The target is the gliding motility lipoprotein GldH from Mediterranea, possibly just one domain of it. Its site is made mostly of loops, flanked by strands and a hydrophobic N-terminal stretch.

Target sequence: MKWKRWETTGLVLAAAWLWAACSSTEPVYYEYRAVDGLAWRQTDTLSFAVSLPDTGQADLGLWVEVRHRGDYPYRNLSVCMARTLTTPTDTVCQVDTLRLTLADAQGRWLGEGLANVFQRSFPAGRLHTTTPANLRFDLTPALPDSLLPGINDIGIRLE

The starting design is a three-helix minibinder of 87 residues: GRITEEERRANRERARRTVIRLRARMRELKERALRAAGGDPARRAEIRAQYDFILDFLDFLLENDGDFEEAPPYMELIKAIRRASRQ

Backbone model:
């Protein structure tokens, strides 16, 4: 059955408003990219762009978010992340390979979730820069599979 | 390493049991909240709206074996369940 009846109710939107009102900390940037067909192609780059306004300096924590289904075939997801920081004076690019553990040694999913969807957040370091600045994150799978089934969304959070 | 078929089956079974237990708990909490509200129709309507959203979603998950095309309100469901459980 599809999600259509859930999209026509106001209860989901009301719950989101309630959560925002109760939150004590808002991220500077928090976006997801939906993976087409719920399978992440080795050649698909998921890109995120953030503009930091001129406040002098920024000091932010970086998090990678993974939302996956139970049919994901591995205990880990490896991701190649290219981050590009552009200021008025410099452009710096850094490439990292992140190994994101999704299941324990017994194959139990570590992410928070119910039924067939699990979400997990991973710290990916900190960012220190003068502002204004532009950030770009380009993420690709770092596994040999041409297609990784069971990946719903990949997210970036800065806070 | 690969998730084995035995591990995959165990994960599906655990997830299903969790949804069944959670549904039973949410029904119980709904009944408690309705008893506490007495005859106040506005409060009772609010309670029904809150818990029926949760229960309908859990029924959907059980009916569809957790399989659906989109996942956007999944974390909203989890947050709603946590909020209801603290009441």
């Amino acid at each position: 059955m599809k999600w259509k009846r859930w999209e026509t109710t106001g209860l989901v939107l009301a719950a989101a408003w309630l959560w925002a009102a109760c939150s004590s900390t808002e991220p500077v940037y928090y976006e997801y990219r939906a993976v087409d067909g719920l399978a992440w192609r080795q050649t698909d780059t998921l890109s995120f762009a953030v503009s930091l306004p001129d406040t002098g300096q920024a000091d932010l924590g970086l998090w990678v978010e993974v939302r996956h289904r139970g049919d994901y075939p591995y205990r880990n997801l490896s991701v190649c992340m290219a981050r590009t920081l552009t200021t008025p004076t410099d452009t710096v690019c850094q490439v990292d390979t992140l190994r994101l553990t999704l299941a324990d040694a017994q194959g139990r999913w570590l992410g928070e979730g119910l039924a067939n969807v699990f979400q997990r957040s991973f710290p990916a370091g900190r960012l220190h820069t003068t502002t204004p600045a532009n950030l770009r994150f380009d993420l690709t799978p770092a596994l040999p599979d041409s297609l990784l089934p069971g990946i719903n969304d990949i997210g970036i959070r800065l806070e | 390493g690969r998730i084995t078929e035995e591990e995959r089956r165990a994960n599906r079974e655990r997830a299903r049991r969790t949804v069944i237990r959670l549904r039973a708990r949410m029904r119980e909490l709904k009944e408690r909240a309705l008893r506490a509200a007495g005859g106040d129709p506005a409060r009772r309507a609010e309670i029904r709206a809150q818990y029926d959203f949760i229960l309908d979603f859990l029924d959907f998950l059980l009916e569809n074996d957790g399989d659906f095309e989109e996942a956007p309100p999944y974390m909203e469901l989890i947050k709603a369940i946590r909020r209801a459980s603290r009441q």

All structures here are modelled, and every verdict on binding is a prediction drawn from them, not a measurement.

## Variant 1: R14E and D67K

Binder Arg14, in helix 1, lies against the like-charged target Arg108, while the binder's loop residue Asp67 forms a salt bridge with target Arg69. Reversing both charges is predicted to be neutral, so the start remains the working design. In a shifted pose, Glu14 has no steady partner and Lys67 only grazes target Asn116. Relief of a repulsion may offset the lost salt bridge.

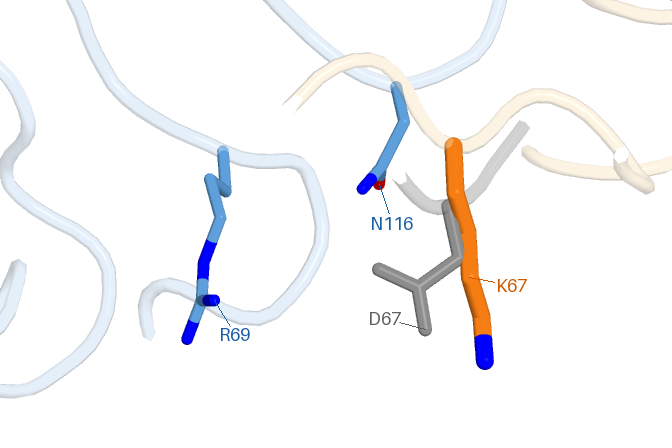
D67K, with the old side chain in gray, the new one in orange, and target Arg69 and Asn116 in blue. Only one of the repeated predictions is pictured each time, with dashes for its possible hydrogen bonds; a bond that most other predictions lack is treated as absent in the text.

## Variant 2: E7L

Binder Glu7, in helix 1, pairs with target Arg75 and rests against target Gln106 and Gly107. Leucine here ranks lower. The complex cannot be modelled reliably, but losing the charge pair is a plausible cause.

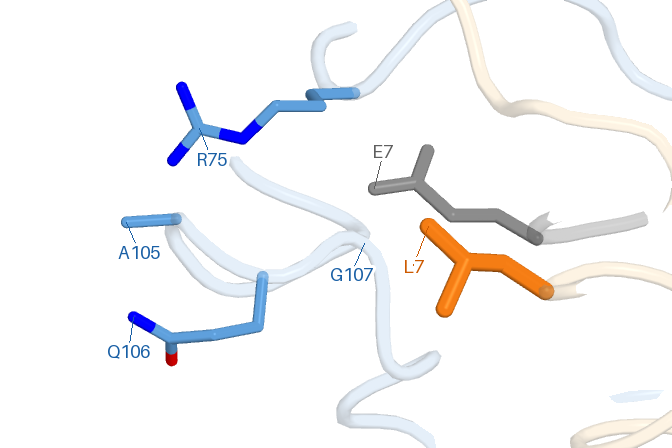
E7L beside target Arg75, Gln106 and Gly107.

## Variant 3: R2F and V19A

Binder Arg2 contacts and hydrogen-bonds to target Tyr74, and binder Val19 skims target Leu114 and Ala115. The rank hardly moves, and neither edit is kept. The pose shifts, yet Phe2 still lies against target Tyr74 and retains the backbone hydrogen bond to target Arg75, suggesting that arginine's charge is dispensable. Ala19 stays marginal.

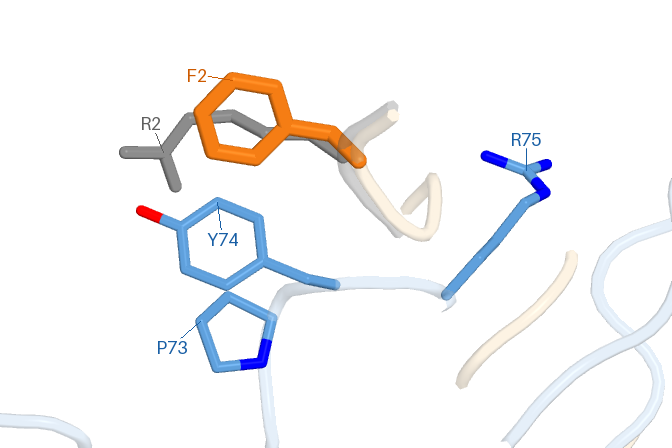
R2F with target Pro73, Tyr74 and Arg75.

## Variant 4: I3T and E69R

Ile3, in the binder's N-terminal loop, nestles among target Pro73, Tyr74, Arg75, Gly107 and Trp109. Binder Glu69 only brushes target Leu38. The pair is expected to hurt, and no dependable pose emerges. A smaller, polar threonine probably fills the pocket poorly, though the charge reversal could also contribute.

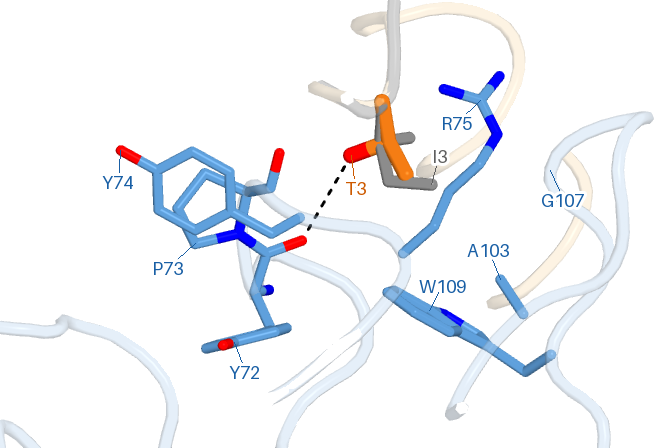
I3T among target Pro73, Tyr74, Arg75 and Trp109.

## Variant 5: P72E

Binder Pro72, early in helix 3, has no lasting contact with the target. With glutamate, the binder is predicted to bind more tightly, and this becomes the working design. Glu72 reaches target Arg67, where opposite charges probably help. The pose also shifts, bringing binder Val19 onto target Leu114 and binder Gln50 onto target Trp17, so the gain may not be purely local.

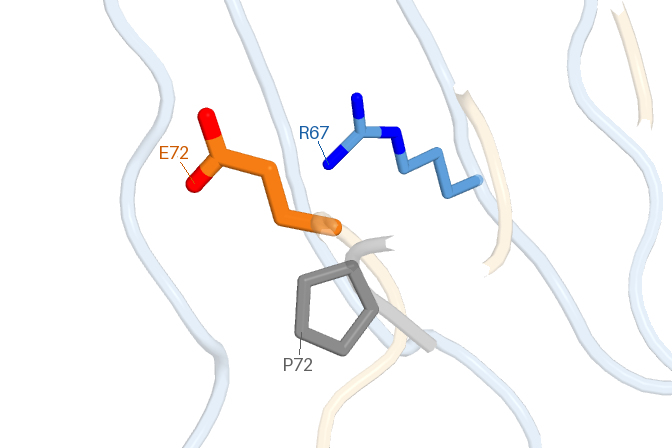
P72E and target Arg67.

## Variant 6: I3M and M75N

Binder Ile3 occupies the pocket by target Pro73 and Trp109, while binder Met75, in helix 3, covers target Arg67, Val117 and Gln119. This variant ranks far lower. There is no trustworthy pose to inspect. Methionine may fit the pocket less well than branched isoleucine, and asparagine gives up hydrophobic surface, but the effects cannot be separated.

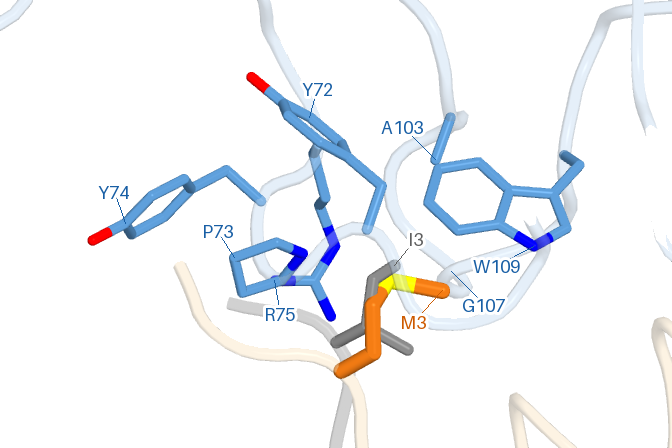
I3M among target Pro73, Tyr74, Gly107 and Trp109.

## Variant 7: L58W and G66H

Binder Leu58, in helix 2, lightly touches target Leu114, and the binder's loop residue Gly66 skirts target Ala115, Asn116 and Val117. Together the edits are predicted to be deleterious. Trp58 settles against target Leu114 as binder Leu22 loses that contact, and His66 scarcely reaches target Asn116. The indole may displace a useful neighbour, or the loop may need glycine's flexibility.

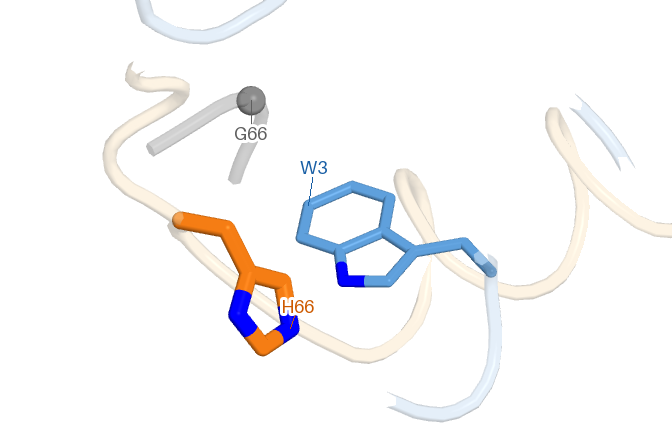
G66H with target Trp3, the old binder overlaid on the new pose.

## Variant 8: N11S

Binder Asn11, in helix 1, hydrogen-bonds to the backbone of target Gly107 and leans on target Trp109. The serine variant is predicted to bind more weakly. Ser11 makes only glancing contact with either residue, probably because it is too short to reproduce the amide's hydrogen bond.

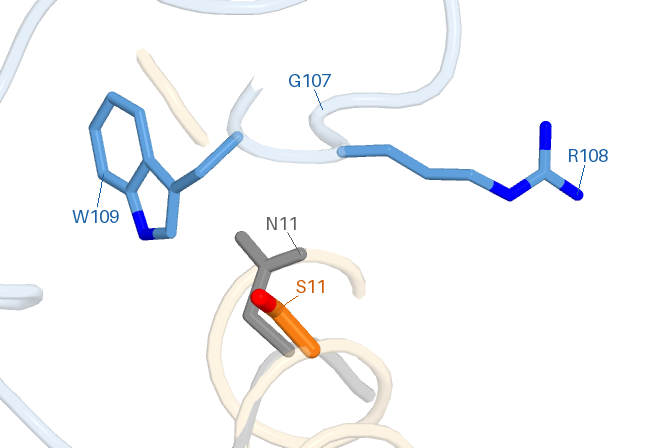
N11S facing target Gly107, Arg108 and Trp109.

## Variant 9: F68Y and M75T

The binder's loop residue Phe68 sits loosely near target Leu38, Arg69 and Val117, and binder Met75 lies across target Arg67, Val117 and Gln119. The combination is predicted to be harmless, but is not carried forward. Tyr68 hydrogen-bonds to the backbone of target Leu114 and contacts target Val117, while Thr75 largely lets go. Gains at one position may cancel losses at the other.

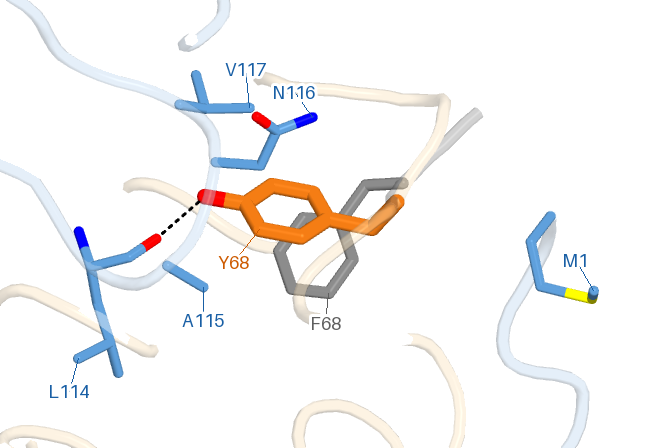
F68Y with target Met1 and Leu114 through Val117.

## Variant 10: A15R and F68I

Binder Ala15, in helix 1, touches target Ala115, while binder Phe68 has only slight contact with target Leu38, Arg69 and Val117. This pair ranks higher, and both edits enter the working design.

Arg15 stretches along target Leu114, Ala115 and Asn116. Ile68 fits against target Ala115 and Val117, and its backbone hydrogen-bonds to target Arg69. Fuller coverage of this largely hydrophobic target loop is the likely benefit, though neither edit can be credited alone.

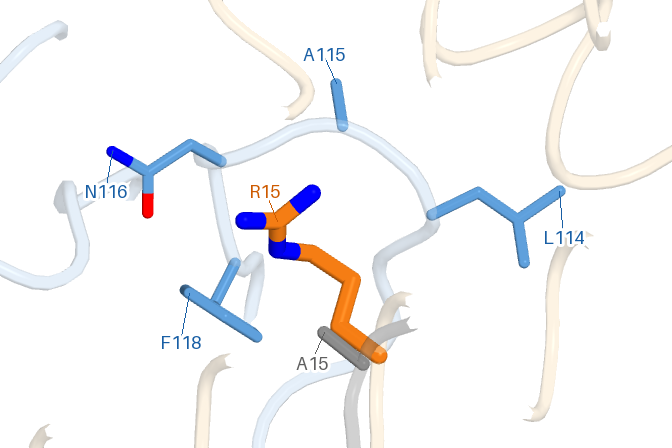
A15R alongside target Leu114, Ala115, Asn116 and Phe118.

## Variant 11: L22W and R43W

Binder Leu22, in helix 1, contacts target Leu114, and binder Arg43, in helix 2, has no regular target partner. The two tryptophans are predicted to be harmful. Trp22 still meets target Leu114, Trp43 engages nothing, and binder Asn64 loses target Met1. These small changes do not clearly explain the drop.

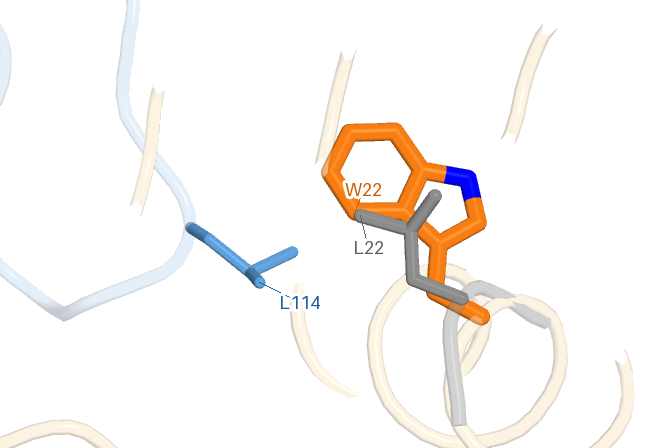
L22W next to target Leu114.

## Variant 12: F53Y and K79E

Binder Phe53, in helix 2, rests on target Trp3 and Leu11, while binder Lys79, in helix 3, just reaches target Glu112 and Gln119. Predicted binding is about unchanged, and the working design stays. Tyr53 adds a hydrogen bond to target Trp3, but Glu79 puts a negative charge near target Glu112. The effects may balance, or both may be small.

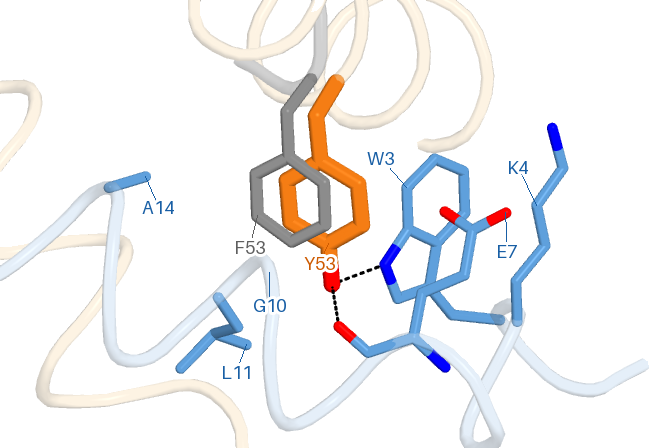
F53Y with target Trp3, Glu7 and Leu11.

## Variant 13: K79Q

Binder Lys79, on the fringe of target Glu112 and Gln119, now changes alone. The edit is predicted to be neutral and is not retained. Gln79 makes the same faint contacts, so the positive charge seems to contribute little.

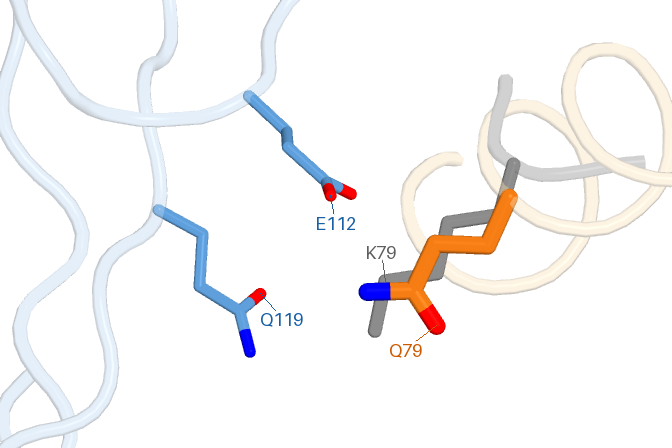
K79Q near target Glu112 and Gln119.

## Variant 14: L22I and I54V

Binder Leu22 sits against target Leu114, and binder Ile54, in helix 2, against target Leu18. These conservative edits are expected to help, and both join the working design.

Ile22 keeps its contact, whereas Val54 withdraws from the target. Elsewhere, binder Arg82 gains target Leu114, and the backbone of binder Glu69 hydrogen-bonds to target Asn152. The local contacts do not explain the gain, which might come from subtle repacking of the helices.

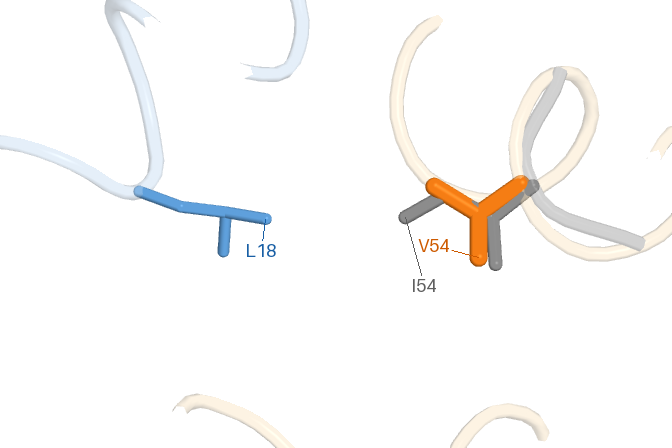
I54V and target Leu18.

## Variant 15: G66H

Binder Gly66 now shares a backbone-to-backbone hydrogen bond with target Asn116. Histidine on its own ranks lower. That bond disappears, and binder Ile68 loses its hold on target Arg69 and Val117, although binder Asp67 gains contacts. Glycine probably permits a loop shape that histidine disfavors, which may also have mattered in variant 7.

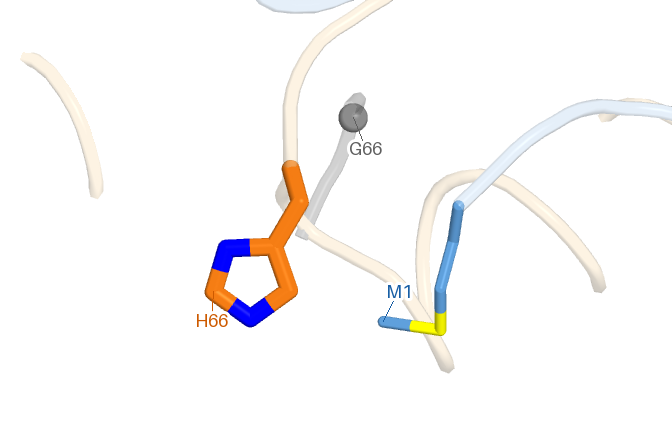
G66H with target Met1, the old binder overlaid on the new pose.

## Variant 16: R15Y and F60M

Binder Arg15 lies along target Leu114 and Ala115, hydrogen-bonding to the former's backbone. Binder Phe60, in helix 2, covers target Met1 and Trp3. The variant is predicted to bind far more weakly.

Tyr15 contacts target Phe118 instead, Met60 keeps only target Trp3, and binder Asn11 loses target Trp109. A rigid ring may be unable to follow the target loop as arginine does, though either edit could drive the loss.

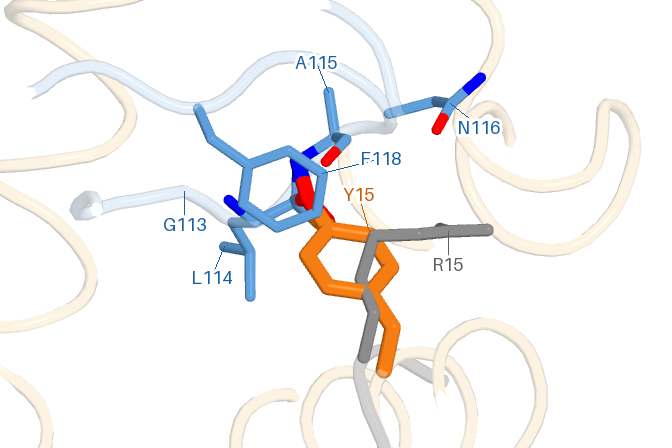
R15Y with target Leu114, Ala115 and Phe118.

## What the target wants

The best design overall is variant 14, which carries A15R, L22I, I54V, F68I and P72E. It ranks far higher than the start, and its interface is modelled with confidence.

Final sequence: GRITEEERRANRERRRRTVIRIRARMRELKERALRAAGGDPARRAEIRAQYDFVLDFLDFLLENDGDIEEAEPYMELIKAIRRASRQ

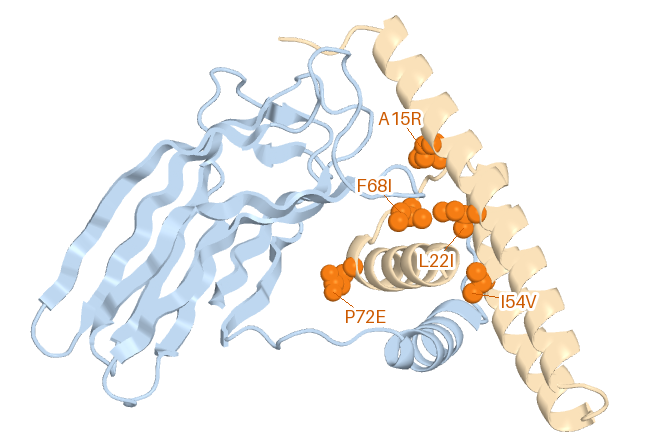
The final complex, with the target in pale blue, the binder in pale orange, and side chains that differ from the start as orange spheres.

At the binder's N-terminal end, the predictions favor Ile3 in the pocket by target Pro73 and Trp109, and the amide of binder Asn11 against the target backbone. They also prefer glutamate to leucine at binder position 7, although its salt bridge is absent from the final model.

Around target Leu114 to Val117, they favor a long arginine at binder position 15, branched aliphatic side chains at 22 and 68, and glycine at 66. An acid at binder position 72 forms a salt bridge with target Arg67 in the final model, and the aromatics of helix 2 gather around target Trp3. Single edits support the choices at binder positions 7, 11, 66 and 72, while those at 3, 15, 22 and 68 rest on paired edits.

Binder positions 2 and 79 look tolerant. The predictions argue against shortening Asn11 or putting histidine at 66 and, less certainly, against replacing Ile3 or adding bulky aromatics at 15, 22 and 58.